# Designing a minibinder for a Bacteroidota Mrr domain protein

The target is a restriction endonuclease type IV Mrr domain-containing protein from Bacteroidota.

Target sequence: MANYSIQTLAGHFNICDNGGTVQIKGKAFEDLACYLFETIPGVSIALRNQMNAYNNEEIDVAIWNDKSRYGLNFLPNVVLIECKNWSNAVSSIEVNWFCQKLASRGLDFGILIANNGITGNTDDLSAAHNTIAFHLAQKRKVVVITRAEINALTNTNQLVHLIKEKICLLSVAGRIA

Starting binder sequence: QVYTFPNPNGANAYYYYLDARDLIREGRPDEEVRRAKERAERHLERAEGDGREAIERAAREVR

Folding the sequences together gives this model.
């Protein structure tokens, strides 16, 4: 278990909230995600902002996971992370788009980080769950982590446990949040 | 003891030395121990002094 630096987190949060442009704020949110995951033992950033072979999709972050016994030993070697620093909550459309990014790459696991949470609309939330359930039947898992959940983190074990809880909630109760 | 790592390389250097320690304790092949130590050393080069005391303690346990 490693503690996150309060100063490092505060620096990222300040730019996320007070940066001069949408692009600066979005970069800072992605940088925060990279810091949170890279600090987990055995995790490294493999790619950032990479286009696919067809030049029609951009990957925000891909991590390489060595499956350290002190880290993410229960996740695949490659994990996609999508960071949504939007004023609106993440909708079922965005969830489906992210699932398609995984499917097109033959990847099994993705983490969607939503700055303003996921949709509060009951029908849209049900549609997001149905999309994830469809991909789960094809052995693809997507978990959603919110800004509020990130704000509560002080160490890497809390993030690892949060991911485990999200997987359990998804697999057992069929819920993404 | 829990350590703070502003630089992720410090955390990885520390934990790869712990991995090497665990492999030694488990009687694993010398090549596996060497690979874990090499991974730790590579991260230590990038750690910029972050967590040095913790990393040096873990490194001593693996010779």
């Amino acid at each position: 278990m490693a503690n996150y630096s309060i100063q490092t987190l505060a620096g990222h949060f300040n730019i996320c909230d007070n940066g001069g442009t949408v692009q600066i704020k979005g970069k800072a949110f992605e940088d925060l995600a990279c810091y949170l995951f890279e600090t987990i033992p055995g995790v490294s950033i493999a790619l950032r902002n990479q286009m696919n072979a067809y030049n029609n999709e951009e990957i925000d972050v891909a991590i390489w996971n060595d499956k350290s016994r002190y880290g993410l030993n229960f996740l695949p070697n490659v994990v996609l992370i999508e960071c949504k620093n939007w004023s609106n909550a993440v909708s079922s459309i965005e969830v489906n788009w992210f699932c398609q990014k995984l499917a097109s790459r033959g990847l099994d696991f993705g983490i969607l980080i939503a700055n303003n949470g996921i949709t509060g609309n009951t029908d849209d939330l049900s549609a997001a769950h149905n999309t994830i359930a469809f991909h789960l039947a094809q052995k693809r898992k997507v978990v959603v982590i919110t800004r509020a959940e990130i704000n509560a983190l002080t160490n890497t074990n809390q993030l690892v446990h949060l991911i485990k809880e999200k997987i359990c909630l998804l697999s057992v109760a069929g819920r993404i949040a | 003891q829990v350590y703070t790592f502003p630089n992720p390389n410090g955390a990885n250097a520390y934990y790869y030395y712990l991995d090497a320690r665990d492999l030694i304790r488990e009687g694993r092949p010398d090549e596996e121990v060497r690979r874990a130590k090499e991974r730790a050393e590579r991260h230590l080069e990038r750690a910029e002094g972050d967590g040095r005391e913790a990393i040096e303690r873990a490194a001593r346990e693996v010779r």

All structures and binding effects described here are computed, not measured.

## Round 1: P6I

Say we engineer P6I into the binder: is it a gain, a loss or no real change in binding?

A predicted loss, so the starting design remains the parent sequence. P6, in the binder's N-terminal loop, rests against target S5, whereas the isoleucine variant cannot be placed reliably on the target. A bulky, beta-branched side chain may suit this loop poorly.

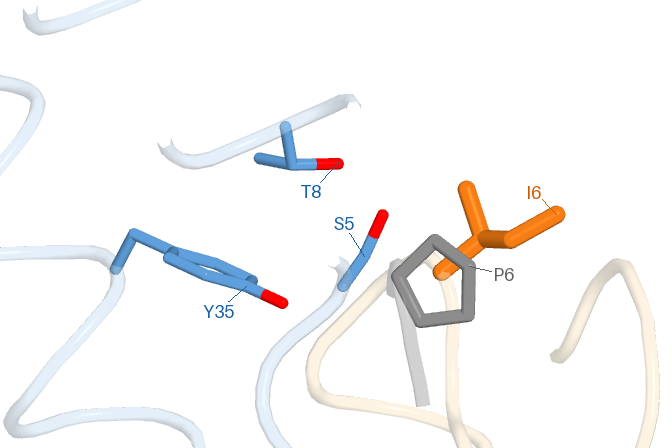
P6I, with the old side chain in gray, the new one in orange and target S5, T8 and Y35 in blue. Here and below, any dashes link polar atoms that lie close in one sampled model; the discussion ignores those that don't recur across predictions.

## Round 2: N12Q

What happens to binding if we introduce N12Q?

Predicted binding increases, and this becomes the parent sequence. N12, in the binder's first helix, hydrogen-bonds to the backbone of target E38 and G42. Glutamine keeps those bonds, adds the backbone of target I40 and V43, and lies against P41. Its extra methylene probably carries the amide farther into this stretch. Elsewhere, binder R39 gains a salt bridge to target D66, while binder P6 loses its packing against target S5 and binder D19 its bridge to target R69.

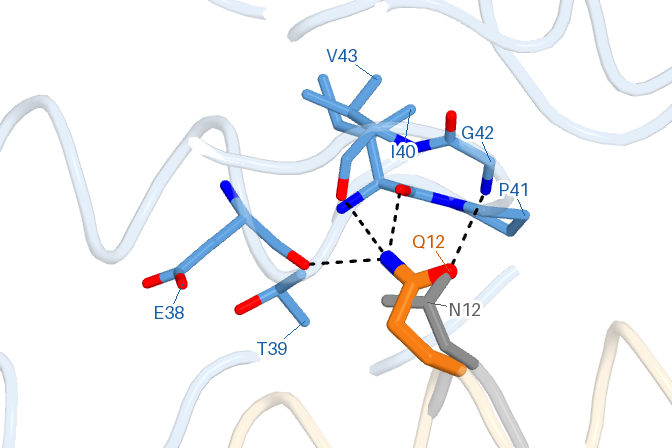
N12Q beside target E38 through V43.

## Round 3: Y3F/Q12R

Does the Y3F/Q12R variant bind better or worse than the parent sequence?

Far worse, by prediction, and it is set aside. Binder Y3 pairs its backbone with that of target N3, and binder Q12 bonds to the target backbone around P41; the variant has no dependable bound structure. Phenylalanine can make the same backbone bond, so the long, charged arginine is the likelier cause, though neither replacement is tested alone.

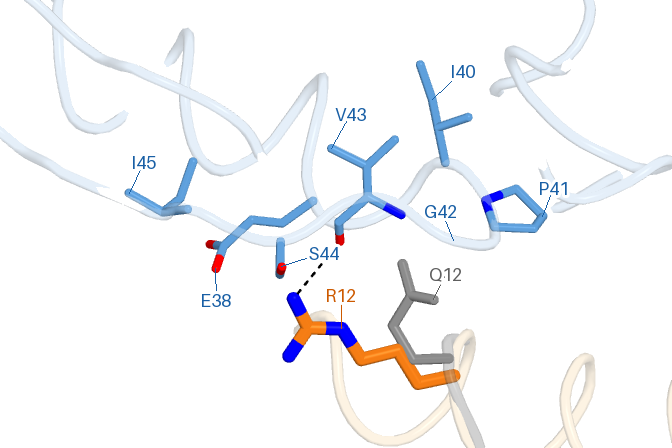
Q12R with target E38 and I40 through I45.

## Round 4: Q12Y

Does Q12Y make this a weaker binder?

Yes, it is predicted to be much weaker, so Q12 stays. Tyrosine removes the amide that bonds to the target backbone at E38, I40, G42 and V43, and no convincing binding arrangement emerges. A rigid aromatic ring probably cannot fit where the slender glutamine does.

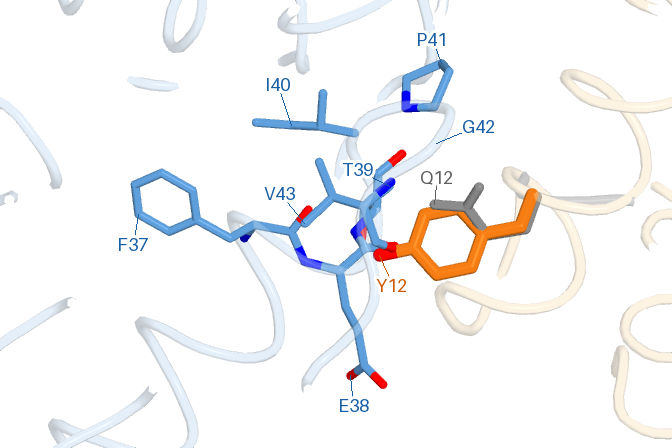
Q12Y laid onto the parent's pose, with target F37 through V43.

## Round 5: P8F

Does binding get worse or better with P8F?

Much worse, the prediction says, and P8 is kept. At the start of the binder's first helix, this proline nestles against target Y35 and E38. With phenylalanine, the binder's position becomes uncertain. The large ring may crowd the target helix, and proline's constraint on the backbone may also be missed.

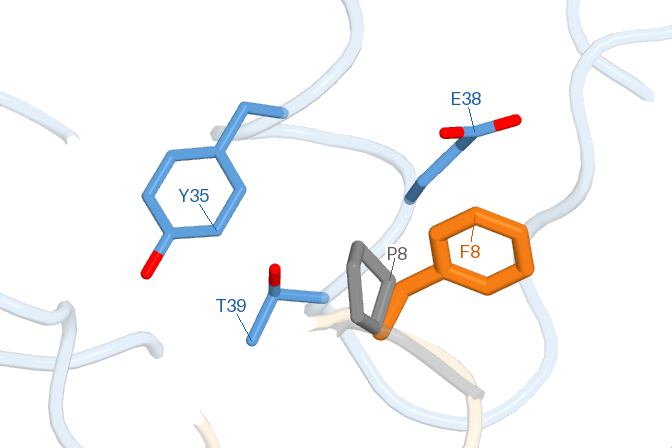
P8F near target Y35, E38 and T39.

## Round 6: E26H

Suppose we put E26H into the binder: gain, loss or no real change?

A computed loss, leaving the parent sequence as it is. E26, at the far end of the binder's first helix, forms a salt bridge with target R69, which histidine only grazes. Being mostly neutral, histidine presumably cannot replace the carboxylate's attraction to arginine.

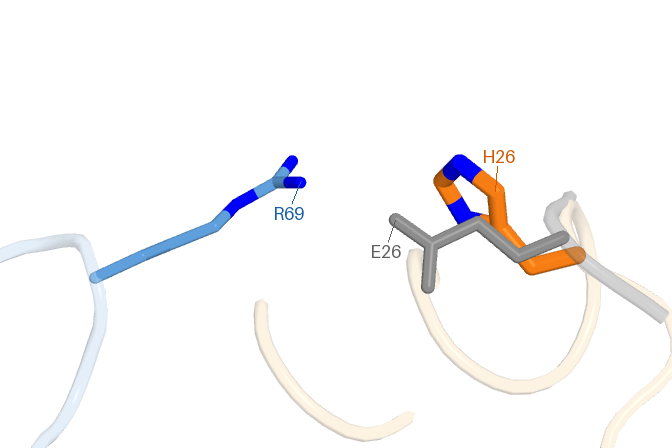
E26H and target R69.

## Round 7: Y3M

If we introduce Y3M, what happens to binding?

Predicted binding stays about the same, and the parent sequence keeps Y3. Both residues make the same backbone-to-backbone hydrogen bond from the binder's loop to target N3. That bond involves no side-chain atoms, which probably explains the tolerance.

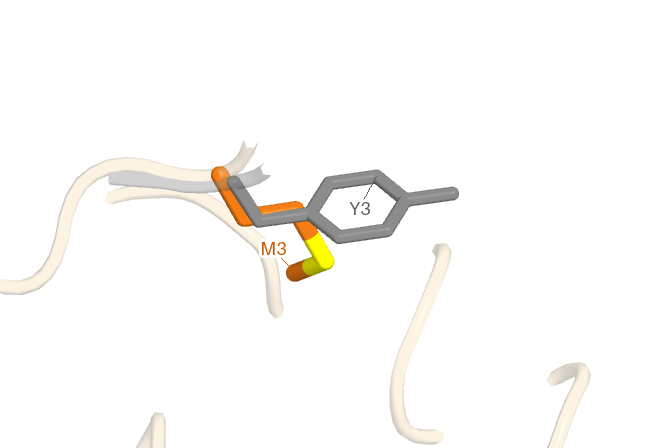
Y3M, with no target residue close enough to be drawn.

## Round 8: Y15D

Would a Y15D variant bind better or worse than the parent sequence?

Worse; modelled binding drops sharply, and Y15 stays. This tyrosine on the binder's first helix lies against target M1, P41 and Y70 and hydrogen-bonds to the M1 backbone. The aspartate variant finds no reliable placement. A short, charged side chain seems ill suited to spanning these largely nonpolar neighbours.

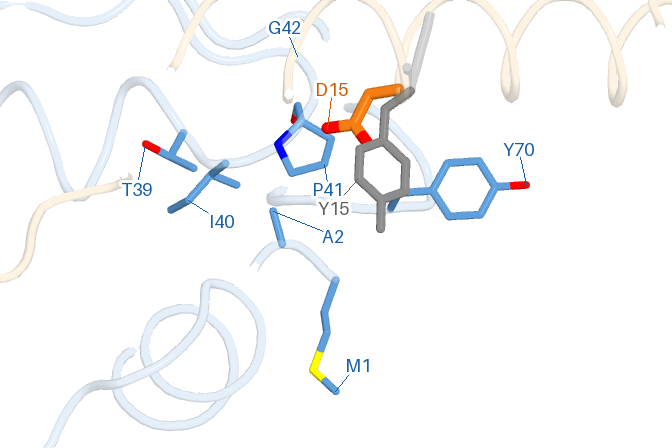
Y15D laid onto the parent's pose, among target residues including M1, A2, P41 and Y70.

## Round 9: R21V

Does R21V weaken the binder's hold on the target?

Yes, the predicted hold is weaker, so R21 is retained. From the binder's first helix, arginine hydrogen-bonds to target Y70, while valine makes no lasting contact. Valine lacks both reach and a polar group, and its lower preference for helices may add to the cost.

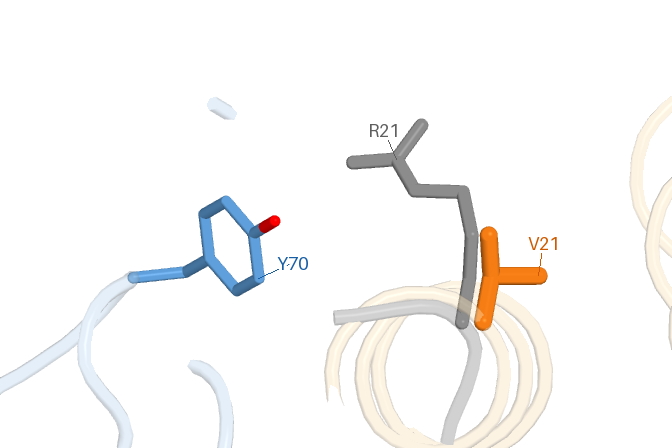
R21V and target Y70.

## Round 10: P6E

Is binding likely to get worse or better with P6E?

Better, by prediction, and this is the new parent sequence. Binder P6 only brushes target S5, T8 and Y35, whereas glutamate settles against S5. Binder A11 also comes to rest on target T39, and binder Y15 gains a hydrogen bond to the backbone of target A2. No new salt bridge appears, so the benefit may come from a loop that lets the helix seat more closely.

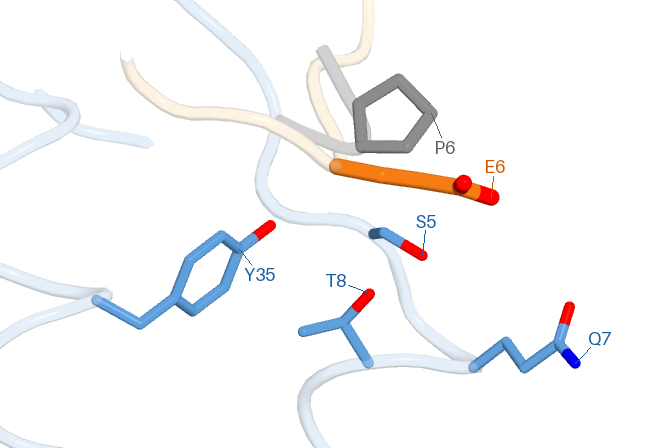
P6E with target S5, Q7, T8 and Y35.

## Round 11: V2D/E6A

Say we build in V2D/E6A: does binding gain, lose or hardly change?

It is predicted to gain, and both loop replacements enter the parent sequence. Binder V2 touches target M1 and N3, while aspartate keeps only M1. Alanine trades glutamate's packing against target S5 for glancing contact with S5, T8 and Y35. These sparser contacts do not explain the improvement, and neither replacement can be credited alone.

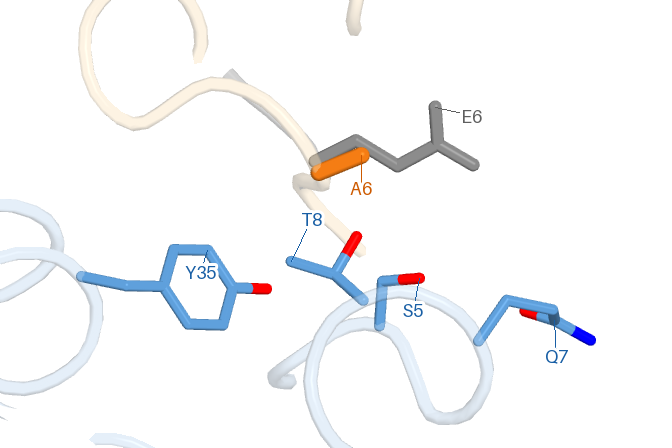
E6A with target S5, Q7, T8 and Y35.

## Round 12: A6N/P8M

What does introducing A6N/P8M do to binding?

Computed binding decreases, and the pair is dropped. Asparagine exchanges alanine's light contacts for a hydrogen bond to target N3, and methionine lies on target E38 and T39 instead of Y35 and E38. The binder's loop appears to slide: its Y3, T4 and F5 now engage target M1, while its D2, Y3 and T4 lose target M1, N3 and S5, respectively. Either replacement could cause this shift.

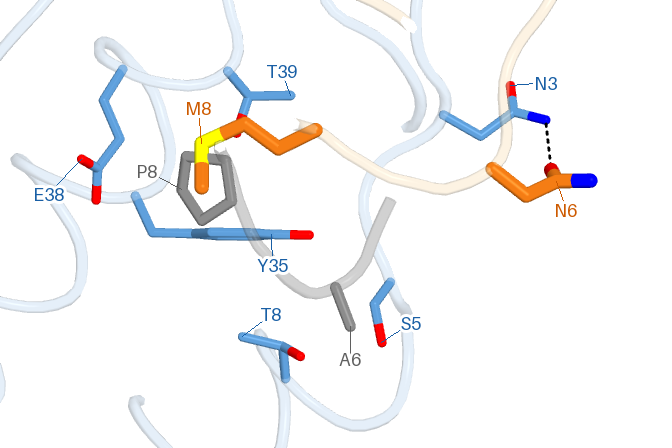
A6N/P8M with target N3, S5, T8, Y35, E38 and T39.

## Round 13: N9H/Q12N

Compared with the parent sequence, does N9H/Q12N bind better or worse?

Far worse in the prediction, so neither is kept. Binder position 9, in the first helix, has no stable target contact either way. Asparagine at 12 retains the backbone bonds to target E38 and G42 but gives up I40, P41 and V43, and binder A11 leaves target T39. Round 2 points to the shorter amide as a cause, though histidine may contribute.

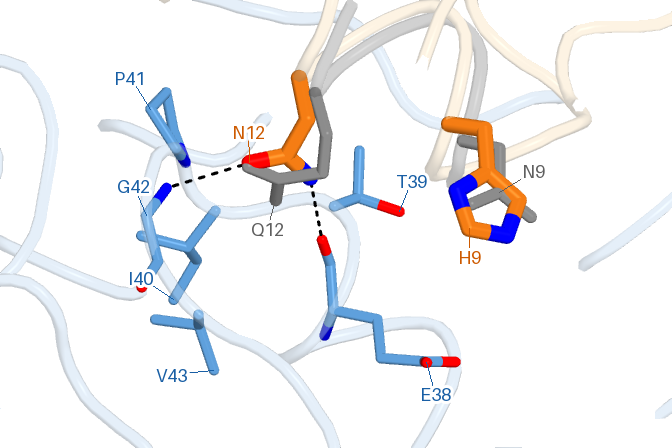
N9H/Q12N with target E38 through V43.

## Round 14: A6M/P8N

Does A6M/P8N make the binder weaker?

Yes, much weaker as modelled, and the parent sequence stands. Methionine only skims target S5, and asparagine sits on target E38 and T39, without proline's contact to Y35. Binder F5 loses its backbone hydrogen bonds to target N3 and Y35, and binder T4 leaves target S5. Binder P8 may help hold the loop in place, although the two replacements cannot be separated here.

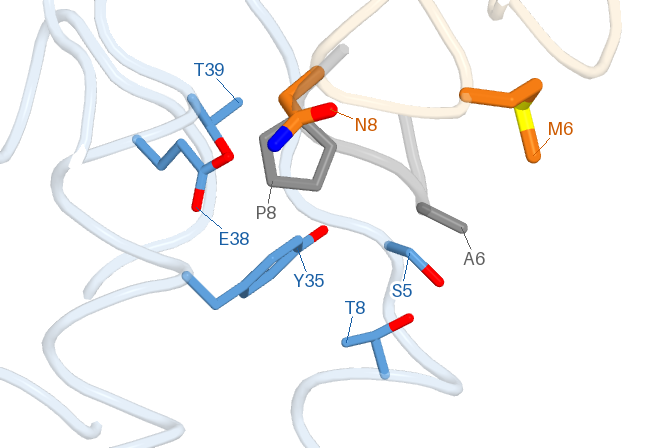
A6M/P8N with target S5, T8, Y35, E38 and T39.

## Round 15: E26Q

With E26Q, should we expect worse or better binding?

Worse binding is expected, so E26 remains. Its salt bridge to target R69 disappears, and glutamine makes no persistent contact instead. Because the two side chains are nearly the same size, this result, alongside E26H, suggests that the negative charge is what matters.

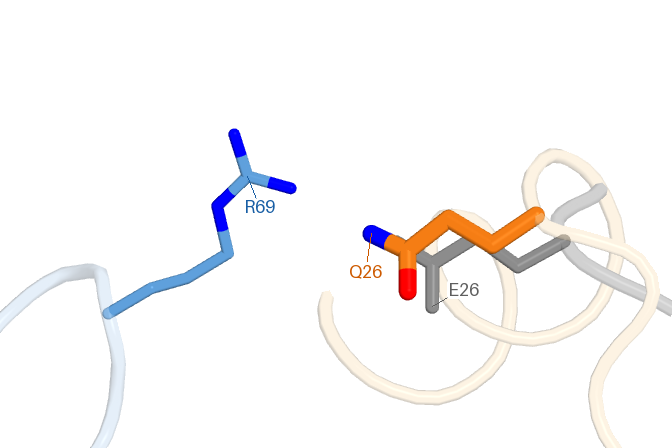
E26Q and target R69.

## Round 16: A6P/E45A

Suppose the binder carries A6P/E45A: gain, loss or no real change?

A predicted loss, and the pair is not carried forward. Proline, like alanine, lightly touches target S5, T8 and Y35, and position 45 in the binder's second helix has no consistent target contact before or after. However, binder A11 loses target T39, and binder Y15 loses its bond to target A2. These contacts appear when proline leaves in round 10, which implicates its return without excluding an effect of E45A.

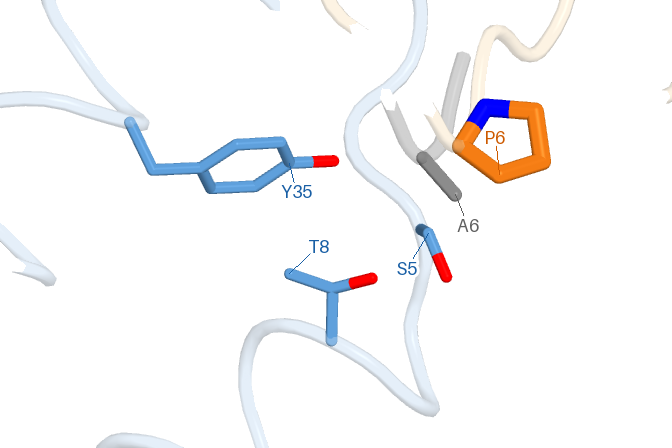
A6P with target S5, T8 and Y35.

## Round 17: Y16Q/R39A

What happens to binding once Y16Q/R39A is introduced?

Predicted binding decreases, and the parent sequence is unchanged. Target D66 accepts a hydrogen bond from Y16 on the binder's first helix and forms a salt bridge with R39 on its second. Neither new residue holds on to the target, although binder Y15 gains packing against target A2. Releasing D66 probably explains the loss, but each replacement's share is unknown.

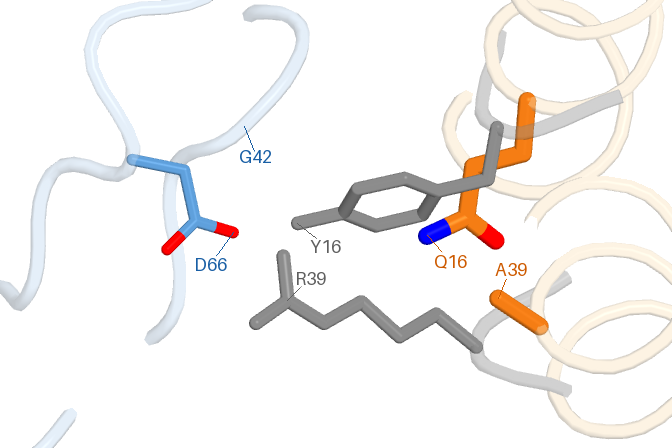
Y16Q/R39A with target G42 and D66.

## Which design comes out best?

The round 11 design, carrying V2D/P6A/N12Q relative to the start, is predicted to bind far better than the starting binder, with a confidently modelled interface.

Final binder sequence: QDYTFANPNGAQAYYYYLDARDLIREGRPDEEVRRAKERAERHLERAEGDGREAIERAAREVR

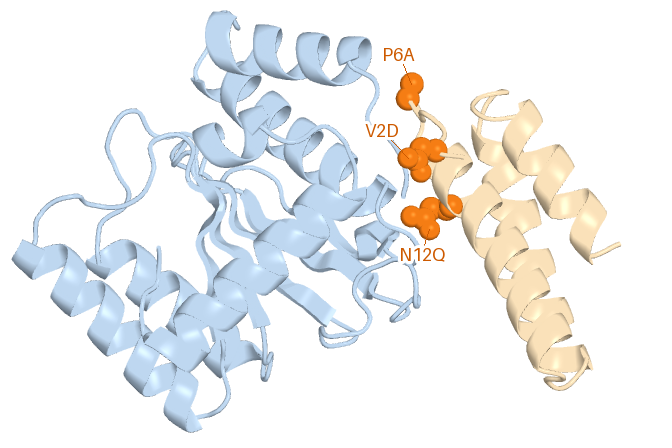
The final complex, with the target in pale blue, the binder in pale orange and the side chains that differ from the start as orange spheres.

## What does this target want from a binder?

The predictions favor glutamine at binder position 12, where its amide reaches the target backbone at E38, I40, G42 and V43. Asparagine appears too short, and variants carrying tyrosine or arginine fare far worse. They also favor binder P8 against target Y35 and E38, and binder Y15 across target M1, P41 and Y70. Every variant lacking P8 loses predicted binding, and aspartate at 15 is a large setback.

Around this core, the predictions favor complementary polar groups: negative charge at binder E26 for target R69, which binder D22 also bridges; a long hydrogen-bond donor at binder R21 for target Y70; and the binder pair Y16 and R39 for target D66. Replacements that remove these contacts are best avoided.

The binder's loop holds target N3 through the backbone of Y3 and F5, and position 3 tolerates methionine. At binder position 6, the predictions favor glutamate over proline, and alanine together with D2 more still. Simply removing that proline is not enough, since isoleucine there is predicted to weaken binding.